# Designing a minibinder against a Flavobacterium RelE/ParE family toxin

The target is a type II toxin-antitoxin system RelE/ParE family toxin from Flavobacterium.

Target sequence: MELKVKWTDFSKNELKNIFEYYKDKASVAIARKLVTGIVNETLRLKLQPTIGQEEELLKNSDKEFRYIVFKNYKIIYFVNSQLNTIEVVDVFDTRQNPIKIKRTK

Starting binder sequence: MSFEELSSEAQDALNELGSLLILMDSVPELKEIYDEYEDEFDELEEEPGYPESPEYMALMEEFARKAKALLREKGVLPPGQ

The two are predicted to dock like this:
């Protein structure tokens, strides 16, 4: 049985911010491809939820956060075994200071 | 050409496109619809005049129409929206 991917309100808002930023600052084409590319990368998690690496900066959390990468973004997630879901909790731009990833909860 | 310089019709269509693309994260059938149009988006975005070209505007409208029909069927949008 494949897991469902769910996005938190925070991660949905980050994806919206990516679309809005790039449609304004670059082009609609770039914005479209970034958003759809990020979503497409999460499809790999439905069948292989542990393919992502453990996020070292979030190890002291009560959740085991992992990430996969698309372009400059870490897609931060954890596996919720109780609900049989993969929860995407952040889309983090790696060009920022890495410590800011601790905003993730 | 910046987003602010586009017509209000084009701005509205682009904002709706963004909102629909983001819903692909929670509505898998919406991604299936989008996949049918992806090549045409790619093709028209290589032409001068997008996003305001008649062809690109029509593409956004057609995708939105199909996407919203699916969202109504799924109960994500109310009937008549």
């Amino acid at each position: 049985m494949e897991l469902k991917v769910k996005w938190t309100d925070f991660s949905k808002n980050e994806l919206k911010n990516i679309f809005e930023y790039y449609k304004d600052k670059a082009s609609v084409a770039i914005a479209r491809k970034l958003v759809t590319g990020i979503v497409n990368e999460t499809l790999r998690l439905k069948l292989q939820p542990t393919i992502g690496q453990e996020e070292e900066l979030l190890k002291n959390s009560d959740k085991e956060f992992r990430y996969i990468v698309f372009k400059n973004y870490k897609i931060i997630y954890f596996v919720n075994s109780q609900l049989n879901t993969i929860e995407v909790v952040d889309v983090f731009d790696t060009r920022q200071n890495p410590i800011k990833i601790k905003r993730t909860k | 050409m910046s987003f602010e310089e586009l017509s209000s019709e084009a701005q509205d269509a682009l904002n709706e496109l963004g909102s629909l693309l983001i819903l692909m994260d929670s509505v898998p059938e919406l991604k299936e619809i989008y996949d049918e149009y992806e090549d045409e988006f790619d093709e028209l975005e290589e032409e001068p005049g997008y996003p305001e070209s008649p062809e690109y505007m029509a593409l956004m409208e057609e995708f939105a129409r199909k996407a919203k029909a699916l969202l109504r069927e799924k109960g994500v949008l109310p009937p008549g929206q």

All structures and binding effects here, however plausible, are computed predictions rather than measurements.

## Where binder helices 1 and 2 meet the target

Step 1 changes the binder's isoleucine 22 to aspartate and aspartate 42 to glutamine. Predicted affinity decreases sharply, and the variant has no reliable placement on the target. In the starting design, Ile22 on helix 1 rests against the target's Leu15 and Lys16, while Asp42 on helix 2 forms a salt bridge with the target's Arg32. Putting a charge into a hydrophobic contact could be costly, as could neutralizing an ion pair. The starting design remains the incumbent, the best design so far.

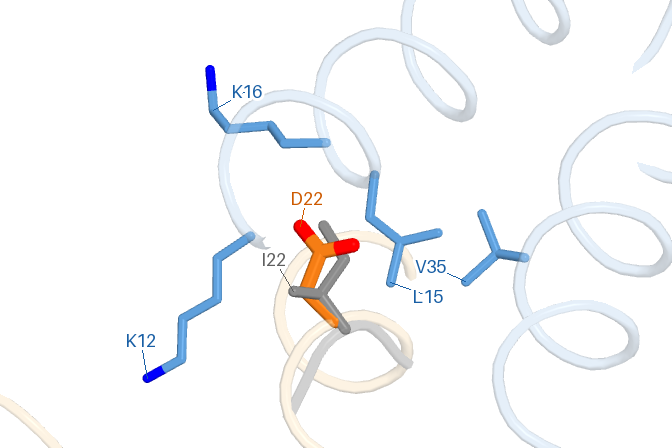
Isoleucine 22 to aspartate, overlaid on the earlier pose near target Leu15 and Lys16, with the old side chain gray, the new one orange and target residues blue. In every panel, a dashed line is a polar contact in that particular model; a bond that most other predictions lack is treated as absent in the text.

Step 2 takes leucine 21 to arginine and glutamate 38 to leucine, which is predicted to destabilize the complex severely. The incumbent's Leu21 lies against target Arg32, and its Glu38 only grazes target Arg32 and Thr36. The variant cannot be placed with confidence. A plausible explanation is that it brings a positive charge next to the target's arginine while removing a nearby negative one.

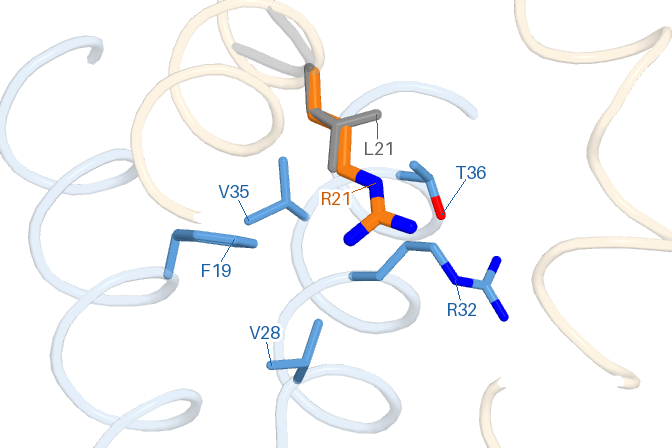
Leucine 21 to arginine, overlaid on the earlier pose beside target Val28, Arg32 and Thr36.

In step 3, aspartate 25 goes to asparagine and lysine 31 to arginine, leaving predicted affinity about the same. Asn25 sits against target Trp7 just as the aspartate does. Arg31 keeps the lysine's hydrogen bond to target Asn40 but loses its contact with target Leu43. Both substitutions are conservative, and the pair suggests that the charge at 25 is dispensable. Neither is carried forward.

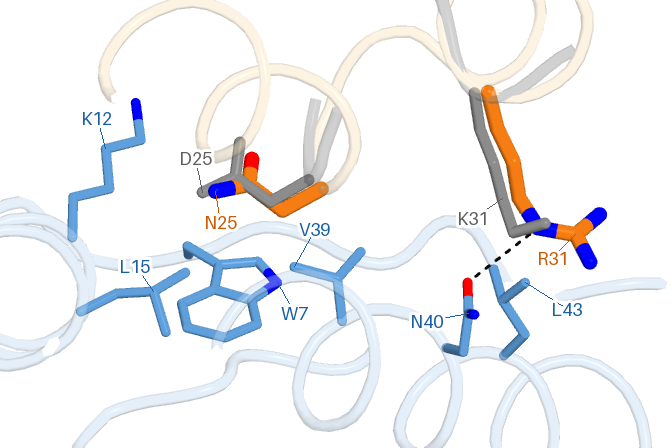
Aspartate 25 to asparagine and lysine 31 to arginine, with target Trp7, Asn40 and Leu43.

Step 4 changes isoleucine 22 to valine, with no appreciable effect on predicted affinity. Valine still reaches target Leu15 and Lys16, and the binder's Leu21 picks up a contact with target Phe19. Valine is hydrophobic and beta-branched like isoleucine, only one carbon smaller, which probably explains the tolerance. The incumbent keeps Ile22.

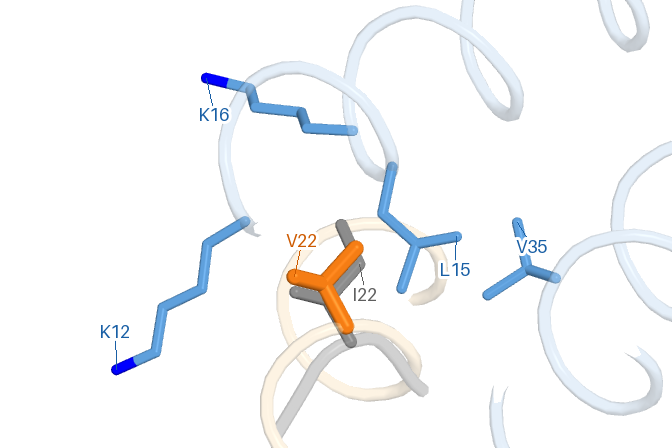
Isoleucine 22 to valine beside target Lys12, Leu15 and Lys16.

## Around the target's Val28 to Thr36 stretch and its flanks

Step 5 combines isoleucine 22 to leucine, phenylalanine 41 to tyrosine and glutamate 45 to tryptophan. A large decrease in predicted affinity follows, with no dependable binding mode. In the incumbent, Phe41 leans on target Arg32, and Glu45 touches target Ala29 while forming a second salt bridge to that arginine. Replacing the acid with a bulky indole is an obvious suspect, but the added hydroxyl at 41 and the different branching at 22 may also matter.

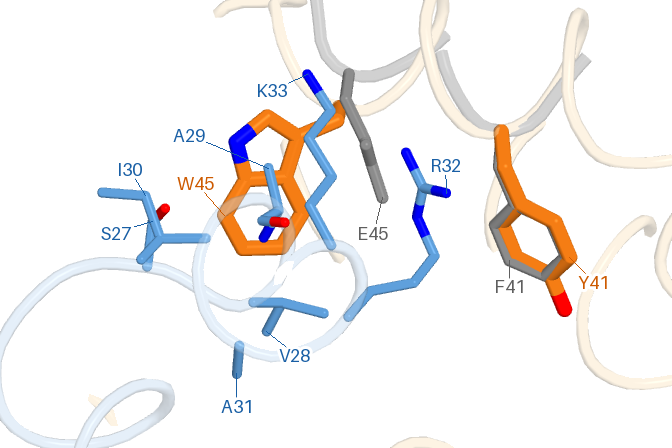
Glutamate 45 to tryptophan and phenylalanine 41 to tyrosine, overlaid on the earlier pose near target Ala29, Arg32 and Lys33.

With phenylalanine 3 to leucine and aspartate 42 to phenylalanine, step 6 is predicted to destabilize the complex greatly. The incumbent's Phe3, in the N-terminal loop, covers target Lys23 and Asp24, and leucine offers less surface for that job. An aromatic ring at 42, meanwhile, cannot supply the salt bridge to target Arg32. The variant's position is too uncertain to show which loss matters more.

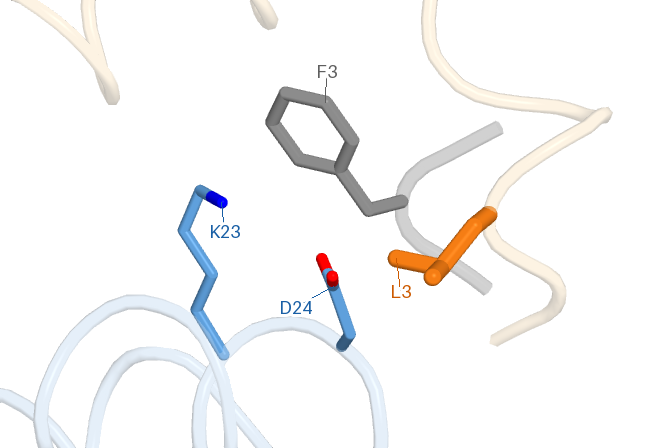
Phenylalanine 3 to leucine, overlaid on the earlier pose beside target Lys23 and Asp24.

Step 7 brings leucine 14 to phenylalanine, phenylalanine 41 to asparagine and tyrosine 56 to phenylalanine. Predicted affinity decreases steeply, and no trustworthy arrangement emerges. In the incumbent, Leu14 on helix 1 contacts target Val28, which Tyr56 on helix 3 just brushes. A larger residue at 14 might crowd that valine, while asparagine at 41 removes the ring beside target Arg32 and may loosen the binder's own core.

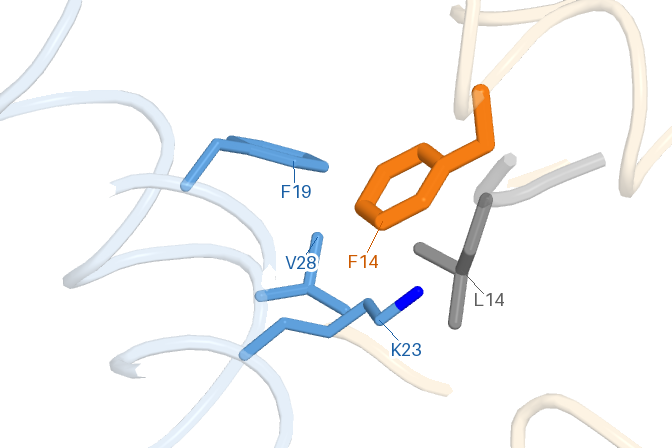
Leucine 14 to phenylalanine near target Phe19, Lys23 and Val28.

For step 8, the substitutions are isoleucine 22 to valine, aspartate 35 to glutamine and glutamate 45 to aspartate. Together they are predicted to destabilize the complex strongly, leaving the docking uncertain. Val22 alone is tolerated in step 4, so suspicion falls on the other two or on the combination. The binder's Asp35 has no lasting target contact, whereas shortening Glu45 could strain its salt bridge with target Arg32.

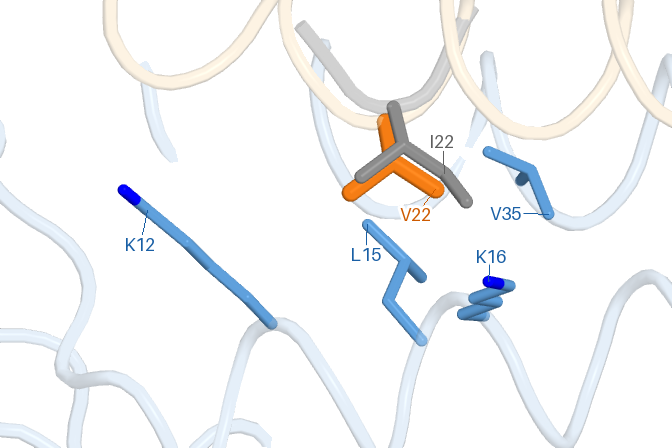
Isoleucine 22 to valine among target Lys12, Leu15, Lys16 and Val35.

Step 9 changes glycine 18 to asparagine, lysine 31 to phenylalanine and tyrosine 34 to alanine. Predicted affinity decreases markedly, and the binder finds no convincing position. The substitutions remove the groups behind two hydrogen bonds, from binder Lys31 to target Asn40 and from binder Tyr34 to target Arg32, along with the ring that lies over target Arg32 and Thr36. They also add a side chain where Gly18 skims target Phe19. Any of these could contribute.

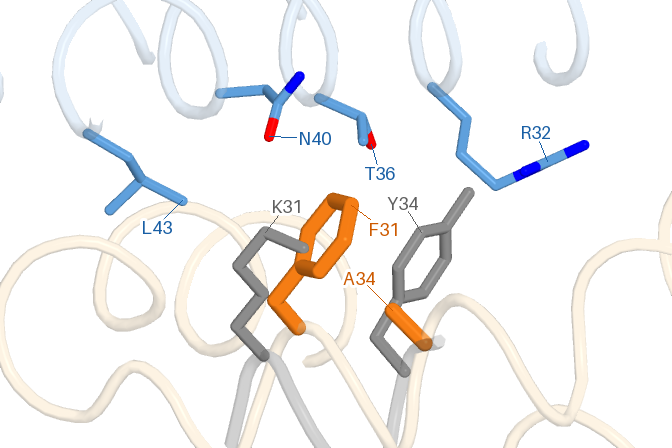
Lysine 31 to phenylalanine and tyrosine 34 to alanine, with target Arg32, Thr36, Asn40 and Leu43.

Step 10 changes only aspartate 42 to leucine and is predicted to destabilize the complex substantially. The salt bridge with target Arg32 disappears, and leucine makes only glancing contact with target Arg32 and Lys33. Elsewhere, the binder's Asp25 gains hydrogen bonds to target Trp7 and Thr42 and a contact with Val39, but these do not compensate. This isolated substitution points to a need for the acid at 42, consistent with steps 1 and 6.

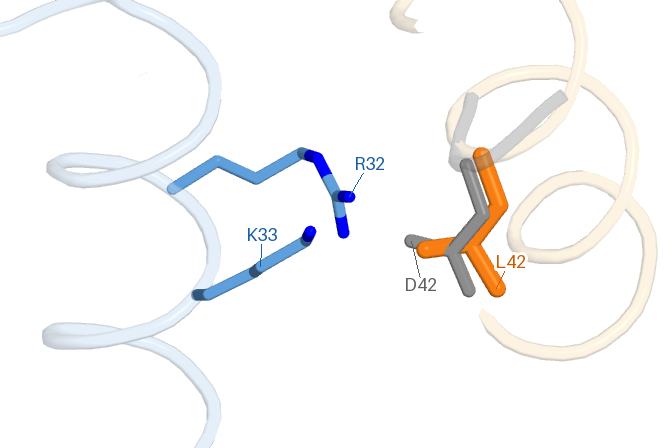
Aspartate 42 to leucine beside target Arg32 and Lys33.

## The binder loop after helix 2 and the ends of helix 1

In step 11, proline 51 to glutamate leaves predicted affinity essentially unchanged. Neither residue at this loop position makes steady contact with the target. The neighboring Tyr50 gains a hydrogen bond to the backbone of target Ala29, while binder Phe3 loses target Asp24 and binder Tyr34 no longer rests against target Arg32. These shifts seem to cancel, and the starting design is still the incumbent.

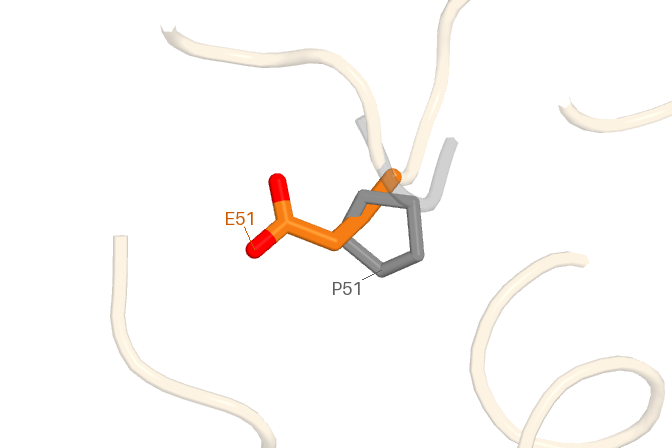
Proline 51 to glutamate, with no target residue near enough to be drawn.

Step 12 combines leucine 14 to histidine, serine 26 to aspartate and proline 51 to glutamate. Predicted affinity increases, and this variant becomes the incumbent, carrying all three forward. His14 keeps the contact with target Val28, which the binder's Tyr50 and Tyr56 now also meet. Ser26 has no steady partner, but Asp26 forms a salt bridge with target Lys12. Glu51 stays clear of the target, and the Tyr50 hydrogen bond and lost Tyr34 packing from step 11 recur.

The new ion pair is an attractive explanation, since it pairs a previously unengaged target lysine. Glu51 alone is neutral, but the effects of His14 and Asp26 cannot be separated.

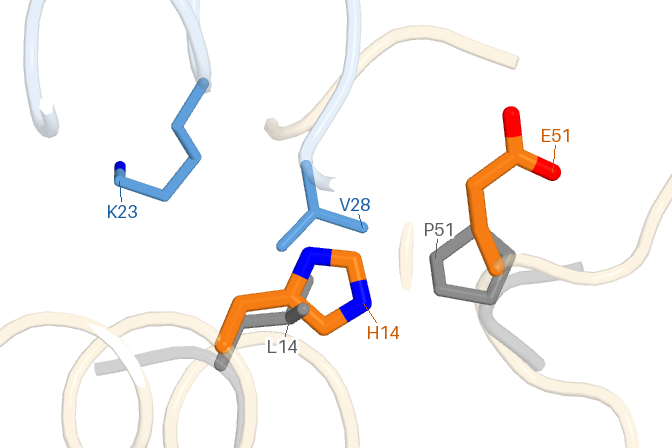
Leucine 14 to histidine and proline 51 to glutamate, with target Lys23 and Val28.

## The target's Arg32 and the Leu15 patch

Step 13 shortens glutamate 45 to aspartate, and predicted affinity decreases. Asp45 still touches target Ala29 and pairs with Arg32, and it adds a salt bridge to target Lys33. Binder Phe3 gains target Val28 and Tyr34 regains its packing against target Arg32, while Tyr56 loses Val28. These contacts do not readily explain the decrease. Aspartate's shorter reach or its poorer fit in helices may be responsible, so Glu45 stays.

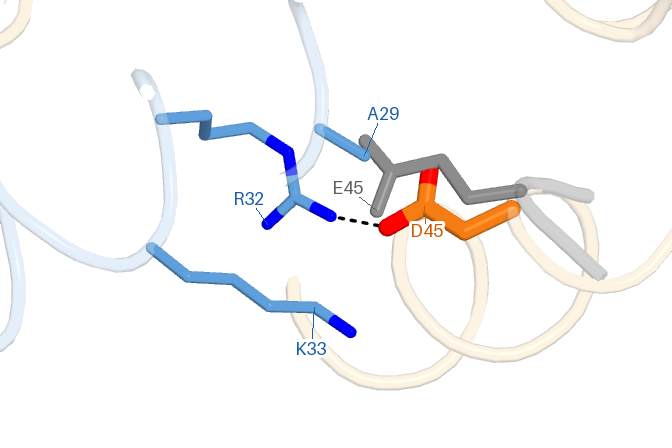
Glutamate 45 to aspartate beside target Ala29, Arg32 and Lys33.

Isoleucine 22 to arginine, in step 14, is predicted to destabilize the complex heavily. The isoleucine's snug contact with target Leu15 and Lys16 gives way to a complex that cannot be modelled reliably. A long, positive side chain probably suits neither the hydrophobic surface nor the nearby target Lys12 and Lys16.

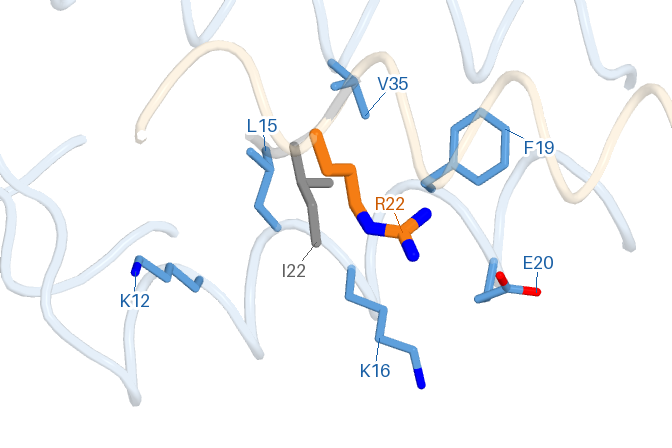
Isoleucine 22 to arginine among target Lys12, Leu15, Lys16 and Phe19.

Step 15 changes glutamate 45 to tyrosine. The decrease in predicted affinity is large, and the binding mode becomes uncertain. Tyrosine cannot replace the salt bridge to target Arg32, and its ring may be too bulky next to target Ala29. That aspartate costs less in step 13 suggests the charge matters most, with length refining the fit.

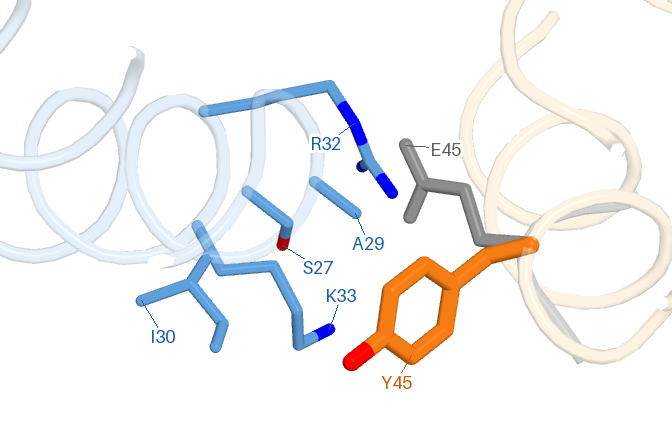
Glutamate 45 to tyrosine near target Ala29, Arg32 and Lys33.

Step 16 pairs leucine 21 to glutamine with tyrosine 34 to phenylalanine, and predicted affinity decreases drastically, with no credible placement. In the incumbent, Leu21 lies against target Arg32 and Thr36, while Tyr34 hydrogen-bonds to the former and touches the latter. Glutamine makes a hydrophobic contact polar, and phenylalanine lacks the bonding hydroxyl. Either loss could undermine the grip on the arginine.

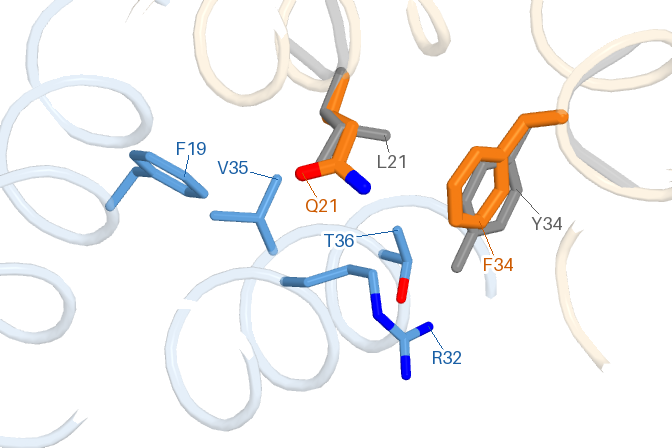
Leucine 21 to glutamine and tyrosine 34 to phenylalanine, overlaid on the earlier pose near target Arg32 and Thr36.

In step 17, isoleucine 22 to asparagine is predicted to destabilize the complex severely. The binder adopts a different pose, in which Asn22 leaves target Leu15 and Lys16 to touch target Lys33 and hydrogen-bond to its backbone. Asparagine is not bulky, so polarity is the likelier problem: a nonpolar residue here seems to help hold the original orientation.

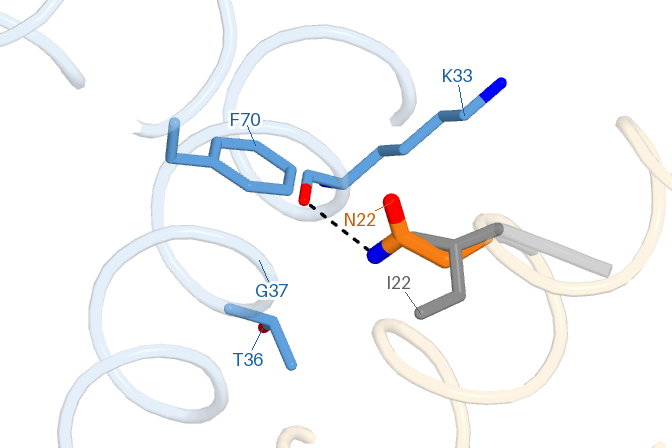
Isoleucine 22 to asparagine, with the old binder overlaid on the new pose near target Lys33, Thr36 and Gly37.

## The end of binder helix 1 and the target's Trp7

Step 18 changes aspartate 25 to alanine. Predicted affinity increases, making this the incumbent. Asp25 both touches and hydrogen-bonds to target Trp7, whereas Ala25 keeps only the nonpolar contact. Next door, binder Asp26 gains a hydrogen bond to the Trp7 backbone and settles against target Lys12. Binder Met24 loses target Val39, and Tyr56 loses target Val28.

A methyl group probably suits this hydrophobic corner because it has no polar atoms to strip of water, and alanine also favors helices. That would fit the lack of gain with the still polar asparagine in step 3.

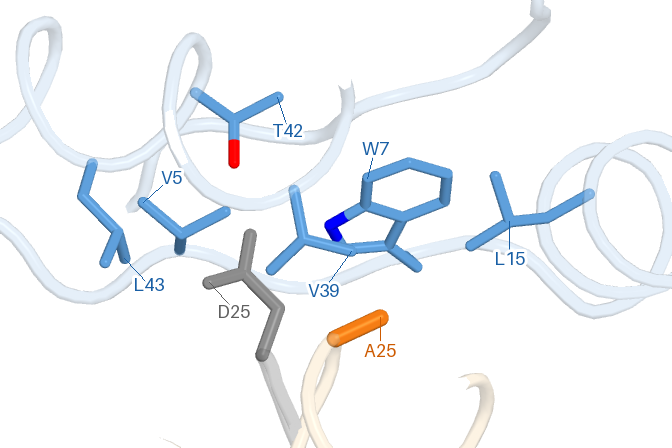
Aspartate 25 to alanine among target Trp7, Leu15, Val39 and Leu43.

Step 19 takes isoleucine 22 to valine and methionine 24 to alanine. The pair is predicted to stabilize the complex, and both enter the incumbent. Val22 retains target Leu15 and Lys16 and adds Lys12, while Ala24 gives up the methionine's contact with target Thr36. Binder Ala25 now meets target Val39 and hydrogen-bonds to Trp7 through its own backbone, and Asp26 reaches target Lys6.

Smaller side chains may let the helix end nestle closer to the target's strand. Val22 is neutral in step 4, but on a different background, so the gain cannot be assigned to Ala24 alone.

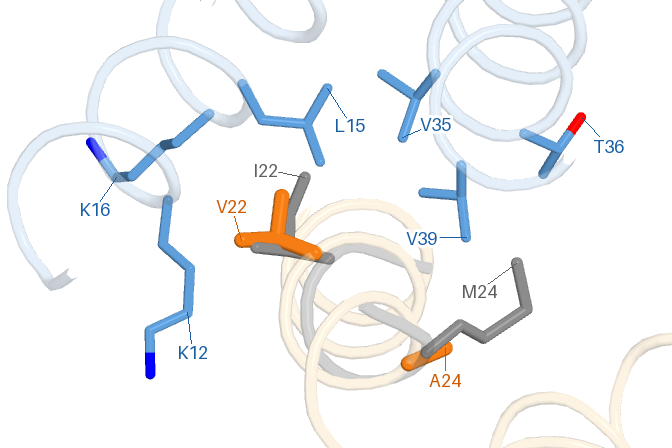
Isoleucine 22 to valine and methionine 24 to alanine, with target Lys12, Leu15, Lys16, Thr36 and Val39.

## The interface as a whole

The best design is the one from step 19. Its predicted affinity is far higher than the starting design's, and its interface is modelled with confidence. It carries His14, Val22, Ala24, Ala25, Asp26 and Glu51.

Final binder sequence: MSFEELSSEAQDAHNELGSLLVLAADVPELKEIYDEYEDEFDELEEEPGYEESPEYMALMEEFARKAKALLREKGVLPPGQ

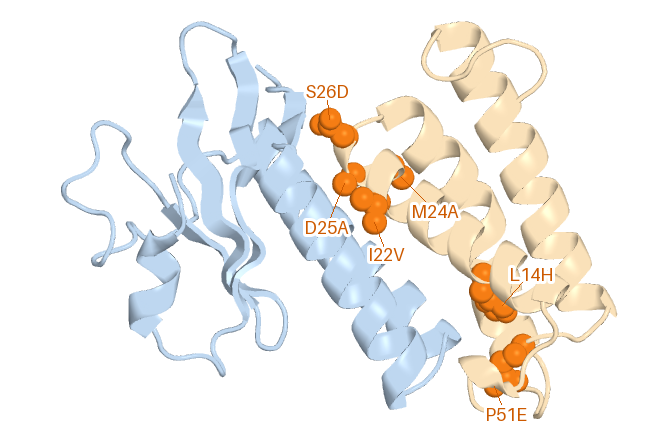
The whole final complex, with the target pale blue, the binder pale orange and side chains that differ from the start as orange spheres.

The predictions favor a binder that surrounds the target's Arg32. Asp42 and Glu45 supply salt bridges, and single substitutions support an acid at both positions, with glutamate preferred at 45. Leu21 and Phe41 supply packing and Tyr34 a hydrogen bond, although these three are only ever changed alongside others.

On helix 1, the predictions favor valine or isoleucine at 22 against target Leu15 and Lys16, and alanine at 25 against target Trp7 and Val39. Alanine at 24 and aspartate at 26 belong to favorable combinations, with Asp26 finally pairing with target Lys6 and Lys12. At the edges, binder Phe3, His14, Tyr50 and Glu51 gather around target Val28, and Lys31 hydrogen-bonds to target Asn40.

The predictions disfavor polar or charged residues at 22 and hydrophobic or aromatic replacements for the acids at 42 and 45. Near target Trp7, they favor small side chains and a close fit, even at the cost of a side-chain hydrogen bond.